# Interface edits in a minibinder against a RelE/ParE family toxin

The target is a type II toxin-antitoxin system RelE/ParE family toxin from *Blastopirellula*.

Target sequence: MSRLRYSADAKTDLTNIAAHIAGDEPIAARRWLSKLREKCRFIASQPDIGDVREELGSDIRATALGRYVIYFRHRASGVEIVRILPGDCDPMYQQL

Starting binder sequence: MEDLFRRGIRALEASGSSGEEAFRLIARMLRPEARRGRSRRARRFIRDVFSVALKLYQILAEEQ

Here is the predicted structure of the unmutated complex.
């Protein structure tokens, strides 16, 4: 099973999303975090899933989690989560 | 509130790797609310926010 890590930007994305949801409903934020963790572990176990997004950079792939899109890439040591952005957000403006 | 969430993250970071110390810090932060007779709903909300912060910390700490 490939290793899983989060980029600095992805850690910030995750923290901000969790904080935003928790401000309205902490239980929903906790559930979202559980789904995120499960999805990221699934990505690490099957790194060929998702859509290739070569316009964002070599090896960048994307897959959905509800309203969000997880951007990730393969590394020699495993999978790196690069960004977690709202589905209506243009990743070209987020400097992947 | 996002402010409560970030306070939870700071408390967990201050505790290091010990869940027991993080629990003690969270309990200390909640004690003034309990002493003031604040509603059960308000105390539950604060506890739930800290639970979210704990889960996030655990996810990032399990990074492999």

The binding outcomes reported here rest on predicted structures, and both are computed rather than measured.

## I59L

All told, the I59L mutant is predicted to bind about as well as the starting design. In binder helix 3, Ile59 rests against target Tyr6, Leu33 and Arg37. Leucine keeps Tyr6 and Arg37 but gives up Leu33, and binder Leu56 loses target Leu14. A hydrophobic side chain of equal size apparently preserves enough packing. The starting design remains the template, the best design so far, on which the next mutant is built.

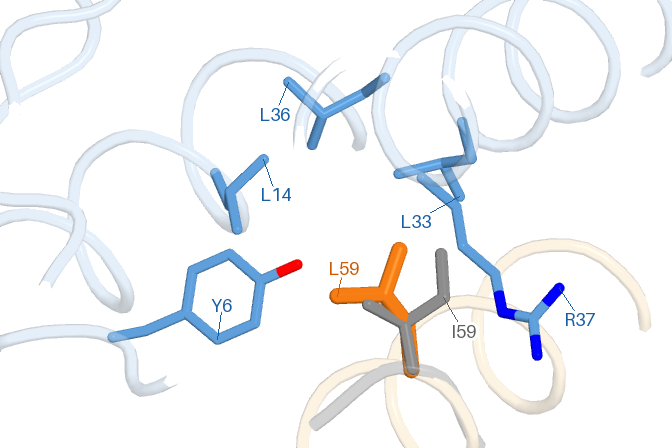
I59L beside target Tyr6, Leu33 and Arg37, with the old side chain in gray, the new one in orange and target residues in blue. Each close-up shows one of several predicted models, with close polar atoms joined by dashes; only those that persist from model to model count as bonds in the text.

## E63A

On the computed evidence, E63A is a gain for binding. Glu63, in the binder's C-terminal loop, has no stable partner, whereas alanine lies against target Tyr6. A methyl group plausibly suits this aromatic ring better than a carboxylate does.

The binder also shifts, which may contribute. Its Glu21 reaches target Lys11 and Thr15, and its Leu25 meets target Ala18, while its Phe5 leaves target Ala18 and Ala19 and its Arg6 loses a hydrogen bond to target Asn16. E63A is carried forward.

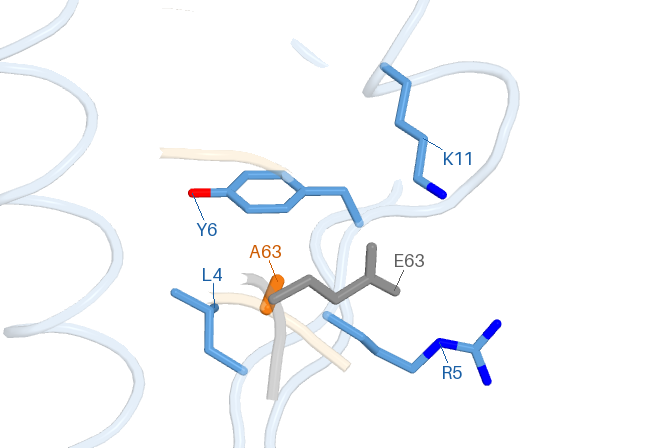
E63A with target Leu4, Arg5, Tyr6 and Lys11.

## I59M

Compared with the template, the binder carrying I59M shows essentially no change in predicted affinity. Methionine holds target Leu33 and Arg37 but loses Tyr6. Binder Phe5 and Arg6 recover their earlier contacts as Glu21 and Leu25 give up theirs. Together with I59L, this suggests that position 59 accepts several medium-sized hydrophobic shapes. The template keeps Ile59.

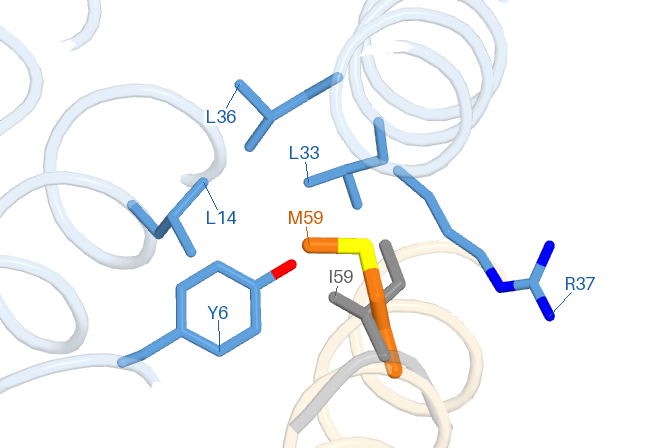
I59M with target Tyr6, Leu33 and Arg37.

## S51G

In a word, the predicted effect of S51G is neutral. Ser51 in binder helix 3 hydrogen-bonds to target Arg30, which glycine only grazes, and binder Lys55 stops packing against target Ser34. The serine bond seems to add little, perhaps because water can satisfy the same groups. The edit is not retained.

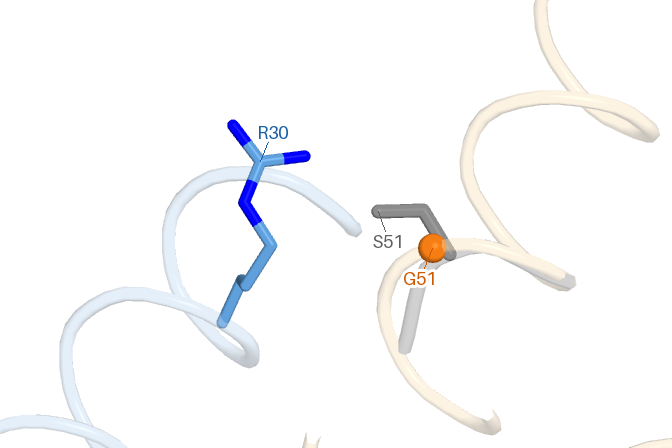
S51G beside target Arg30.

## D48E, L60R and Q64I

Overall, the mutant with D48E, L60R and Q64I is predicted to bind far more weakly. In the template, Asp48 touches target Pro26, Leu60 sits against target Tyr6 and Lys11, and Gln64 forms a backbone hydrogen bond with target Leu4. The mutant cannot be placed reliably, so its contacts are unknown. Arginine at position 60 would bring positive charge near target Lys11, but no single edit can be blamed. All three are dropped.

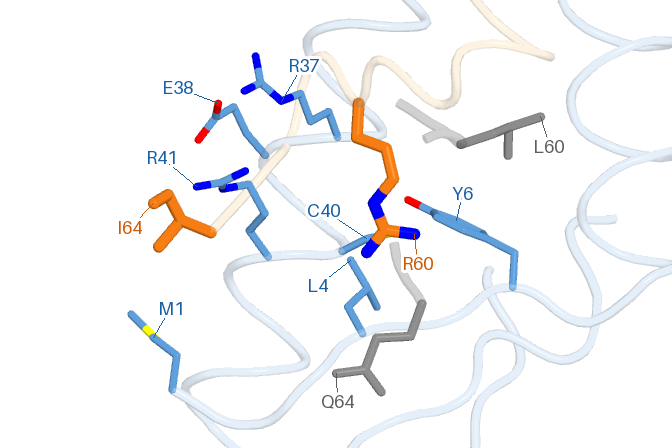
Q64I and L60R laid onto the template's pose, with target Leu4, Tyr6, Arg37 and Arg41.

## E62W

As modelled, E62W is a loss for binding. Glu62, at the end of binder helix 3, forms a salt bridge with target Arg37, while tryptophan finds no lasting contact. The pose moves, detaching binder Glu21 and Leu25 and bringing binder Val49 and Leu56 onto target Pro26 and Leu14, respectively. That new packing apparently does not offset the losses, notably the charge pair. Glu62 stays.

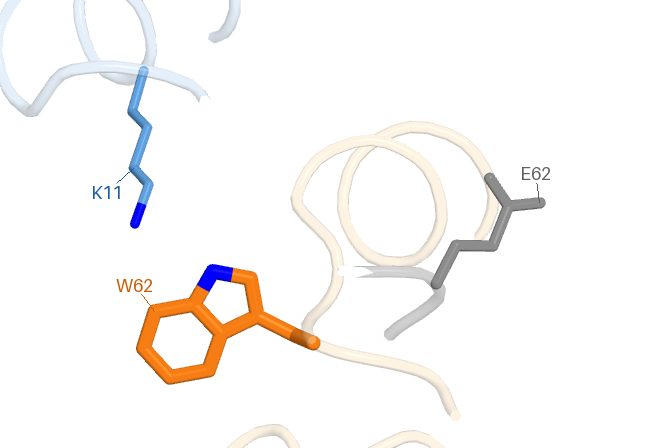
E62W with target Lys11, the old binder being laid onto the new pose.

## A63W

Relative to the template, the binder carrying A63W shows a loss of predicted affinity. Tryptophan contacts target Leu4 in place of Tyr6, and the backbone hydrogen bond between binder Gln64 and target Leu4 disappears. The bulky ring probably keeps the binder's tail from lying close along the target strand, as alanine allows. Ala63 is kept.

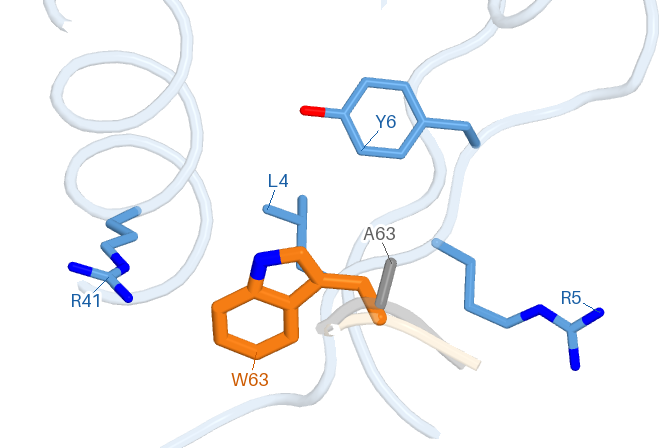
A63W with target Leu4, Arg5, Tyr6 and Arg41.

## R24Y, R28T and Q64Y

For R24Y, R28T and Q64Y together, the prediction in a word is worse. In binder helix 2, Arg24 touches target Thr15, and Arg28 hydrogen-bonds to target Asn16 and lies against Ala19. Neither replacement keeps a steady contact. Binder Tyr64 only brushes target Arg3, Leu4 and Lys11, without the backbone bond.

Binder Glu21 and Leu25 also disengage, while Val49 and Leu56 gain packing. The lost hydrogen bonds may explain the decline, though the edits cannot be separated. The template is unchanged.

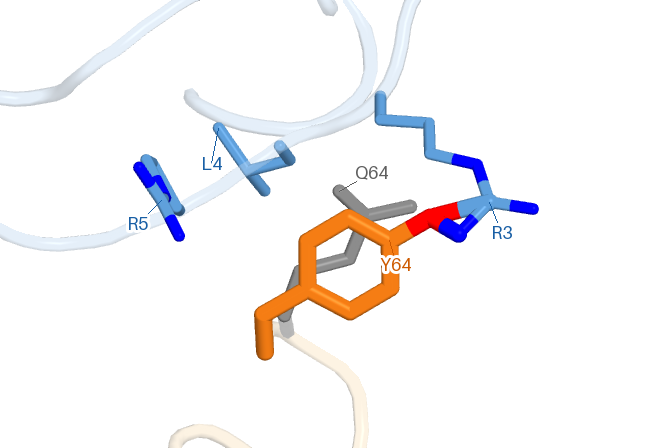
Q64Y with target Arg3, Leu4 and Arg5.

## E21D, V52L and E62Y

Taken as a whole, the mutant with E21D, V52L and E62Y is expected to bind much more weakly. In the template, Glu21 contacts target Lys11 and Thr15, Val52 fits against target Pro26 and Ala29, and Glu62 pairs with target Arg37. No dependable pose emerges for the mutant. Removing the charge at position 62 is a plausible cost, as in E62W, but shorter reach at 21 or crowding at 52 could also matter. None of the edits is kept.

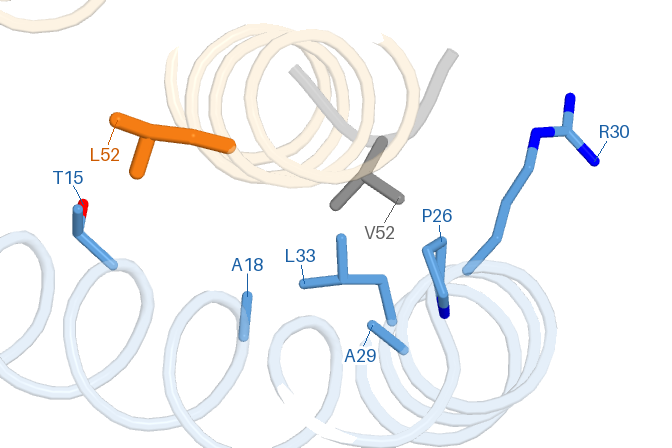
V52L laid onto the template's pose, with target Pro26, Ala29, Arg30 and Leu33.

## F45M

Judged by the prediction, F45M is a gain for binding. Phe45 in binder helix 3 contacts only target Pro26, whereas methionine reaches both Asp24 and Pro26. Its flexible chain probably follows this surface more closely than a rigid ring can.

The pose also shifts. Binder Met1, Glu2 and Phe5 gain contacts with target Gly23, Ala19 and Ala18, respectively, while binder Glu21 and Leu25 let go. This mutant becomes the template.

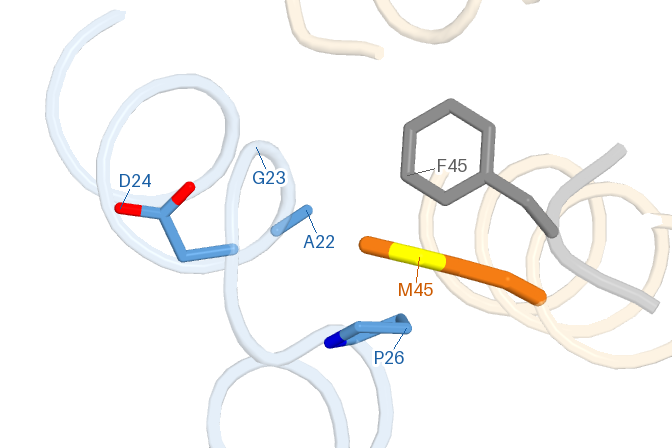
F45M with target Ala22, Gly23, Asp24 and Pro26.

## R6Y, L60S and E62D

Against the template, the binder carrying R6Y, L60S and E62D shows a large loss of predicted affinity. Before the edits, binder Arg6 hydrogen-bonds to target Asn16, Leu60 covers target Tyr6 and Lys11, and Glu62 forms salt bridges with target Arg37 and Arg41. The mutant's placement is too uncertain to read contacts from. Serine offers little nonpolar surface, aspartate has less reach and tyrosine may miss the hydrogen bond, so any of them could contribute. All are discarded.

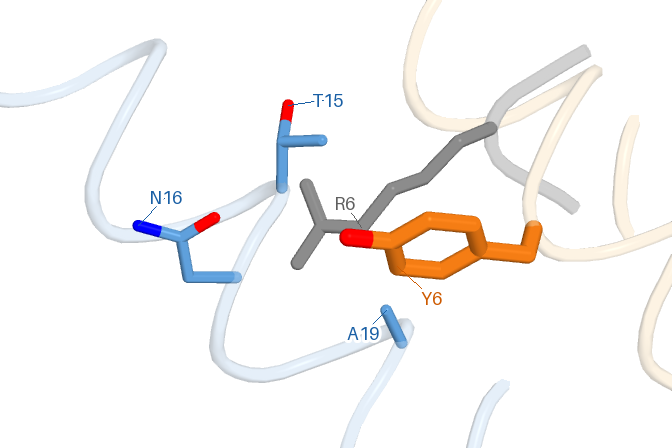
R6Y with target Thr15, Asn16 and Ala19.

## M45Y

Put in one word, the computed outcome of M45Y is worse. Tyrosine retains target Pro26 but not Asp24, as phenylalanine did. Binder Met1 also leaves target Gly23, and binder Glu2 and Arg6 come off target Ala19. The result supports the inference that an aromatic ring fits here less well than a flexible chain. Met45 stays.

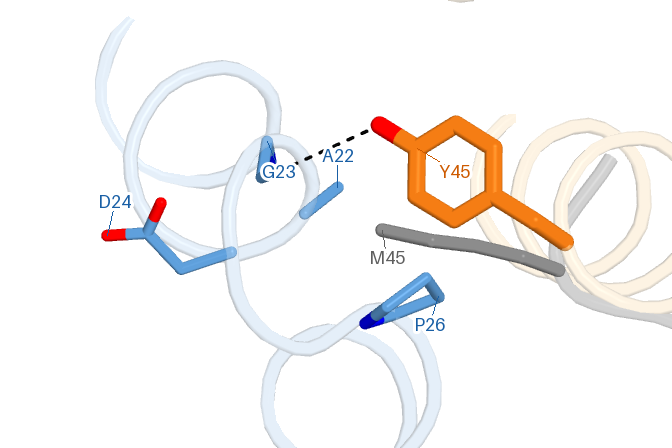
M45Y with target Ala22, Gly23, Asp24 and Pro26.

## F5W

All told, the F5W mutant is predicted to bind far more weakly. Phe5 in binder helix 1 lies over target Ala18 and Ala19, whose small side chains leave room for a flat ring. Tryptophan makes no stable contact, and binder Met1, Glu2 and Arg6 lose their links to target Gly23, Ala19 and Asn16, respectively. The larger ring probably cannot be accommodated and loosens this end of the helix. The template keeps Phe5.

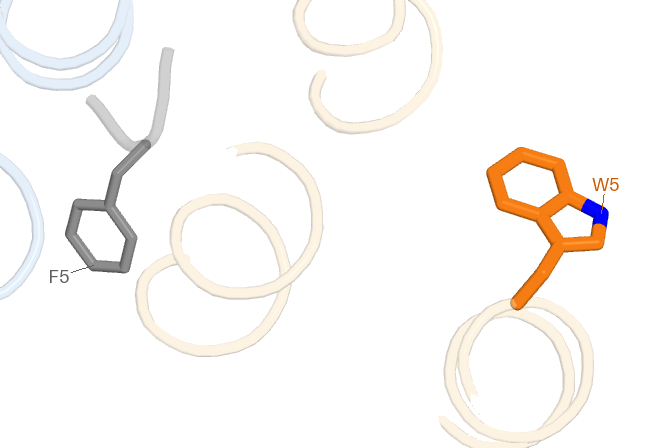
F5W with the old binder laid onto the new pose and no target residue near enough to be drawn.

## M45V

On the modelled evidence, M45V is a large loss for binding. Valine holds neither target Asp24 nor Pro26, and no other contact changes. The short, branched side chain seemingly cannot span the gap, whereas even the aromatic residues reach Pro26. Valine's lower helix propensity may add to the cost. Met45 is retained.

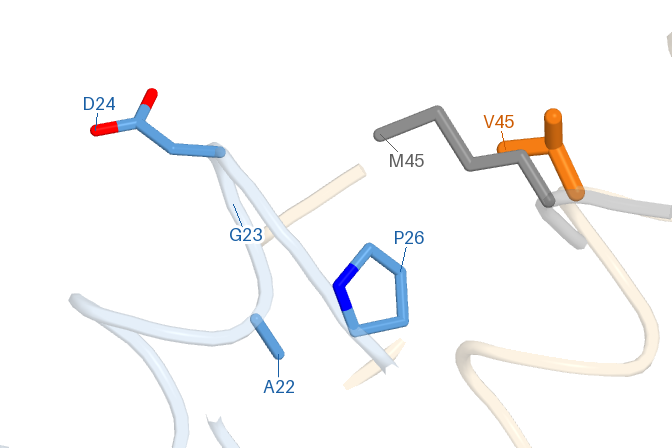
M45V with target Ala22, Gly23, Asp24 and Pro26.

## R6Q, K55Y and L56K

Compared with the template, the binder carrying R6Q, K55Y and L56K shows a steep fall in predicted affinity. In the template, Arg6 contacts target Asn16 and Ala19, Lys55 lies along target Arg30, Leu33 and Ser34, and Leu56 sits among target Leu14, Thr15 and Leu33. The mutant has no trustworthy pose. A charge at position 56, between two target leucines, is a likely penalty, although that edit is not tested alone. The template stands.

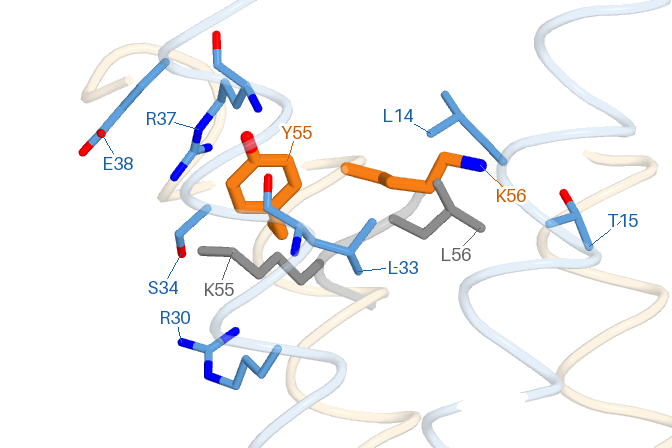
K55Y and L56K laid onto the template's pose, with target Leu14, Thr15, Arg30, Leu33 and Ser34.

## L60W

In a word, L60W is predicted to be neutral. Tryptophan meets the same target residues as leucine, Tyr6 and Lys11. This position in binder helix 3 appears to have room for a larger hydrophobic group, but the extra bulk finds no new partner. Leu60 remains.

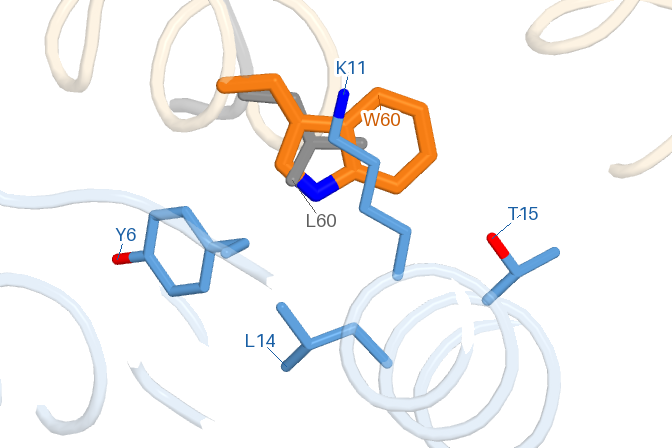
L60W with target Tyr6, Lys11, Leu14 and Thr15.

## L25V, A34L and K55Y

Overall, the mutant with L25V, A34L and K55Y is predicted to bind more strongly. Positions 25 and 34 in binder helix 2 have no persistent target contact before or after. Binder Lys55 hydrogen-bonds to target Ser34 but places its positive charge close to target Arg30 and Arg37. Tyrosine gives up that bond and removes the charge, while still resting on target Arg30, Leu33 and Ser34. Target Ala22 meanwhile passes from binder Val52 to Phe5.

Relief of repulsion is a reasonable explanation, but indirect effects of the helix 2 edits cannot be excluded. The result also shows that Tyr55 can be accommodated, which points toward L56K or R6Q in the earlier combination. All three edits are carried forward.

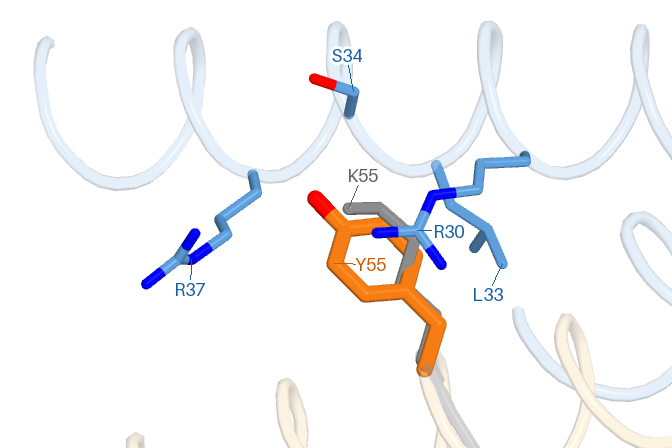
K55Y with target Arg30, Leu33, Ser34 and Arg37.

## D48L

As computed, D48L makes no real difference to binding. Asp48 in binder helix 3 touches target Pro26, and leucine adds target Ile27. The contacts do not explain why this extra nonpolar packing brings no benefit. Asp48 is kept.

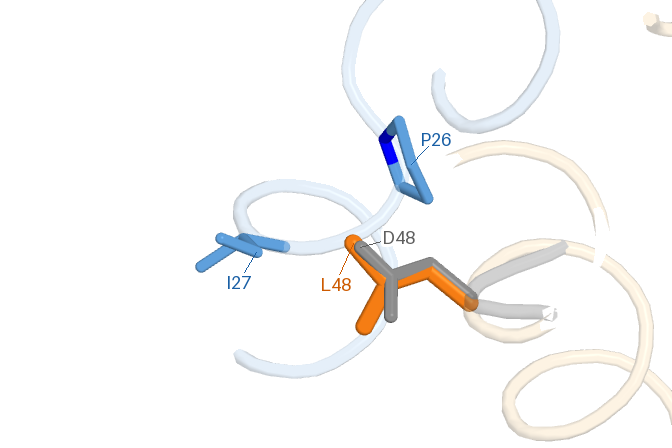
D48L with target Pro26 and Ile27.

## The design with L25V, A34L, F45M, K55Y and E63A

The best design carries L25V, A34L, F45M, K55Y and E63A. It is predicted to bind far better than the starting design, and its interface is modelled with confidence.

Final binder sequence: MEDLFRRGIRALEASGSSGEEAFRVIARMLRPELRRGRSRRARRMIRDVFSVALYLYQILAEAQ

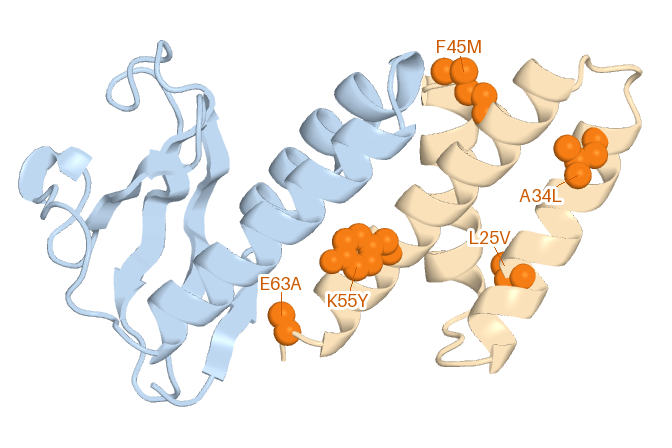
The whole final complex, with the target in pale blue, the binder in pale orange and side chains that differ from the start as orange spheres.

## What the predictions favor

The predictions favor a largely hydrophobic face on binder helix 3. Val49 and Val52 meet target Pro26, Leu56 fills the patch at target Leu14 and Leu33, and positions 59 and 60 extend the packing to target Arg37, Tyr6 and Lys11. Position 59 accepts isoleucine, leucine or methionine, and position 60 leucine or tryptophan. Position 45 is more selective and does best with long, flexible methionine, while positions 48 and 51 tolerate the single edits tried.

Near the target's arginines, the favored binder has glutamate at 62 to pair with target Arg37 and uncharged tyrosine at 55, though the latter is supported only in combination. In binder helix 1, Phe5 covers the target's alanines and Arg6 hydrogen-bonds to target Asn16. In the binder's tail, small Ala63 fits against target Leu4 and Tyr6 and leaves the backbone bond from position 64 intact.

The predictions argue against valine or the tested aromatic rings at 45, and against tryptophan at 5, 62 or 63. Charged or polar replacements for binder Leu56 and Leu60 also look unfavorable, although that evidence comes only from mutants with several edits.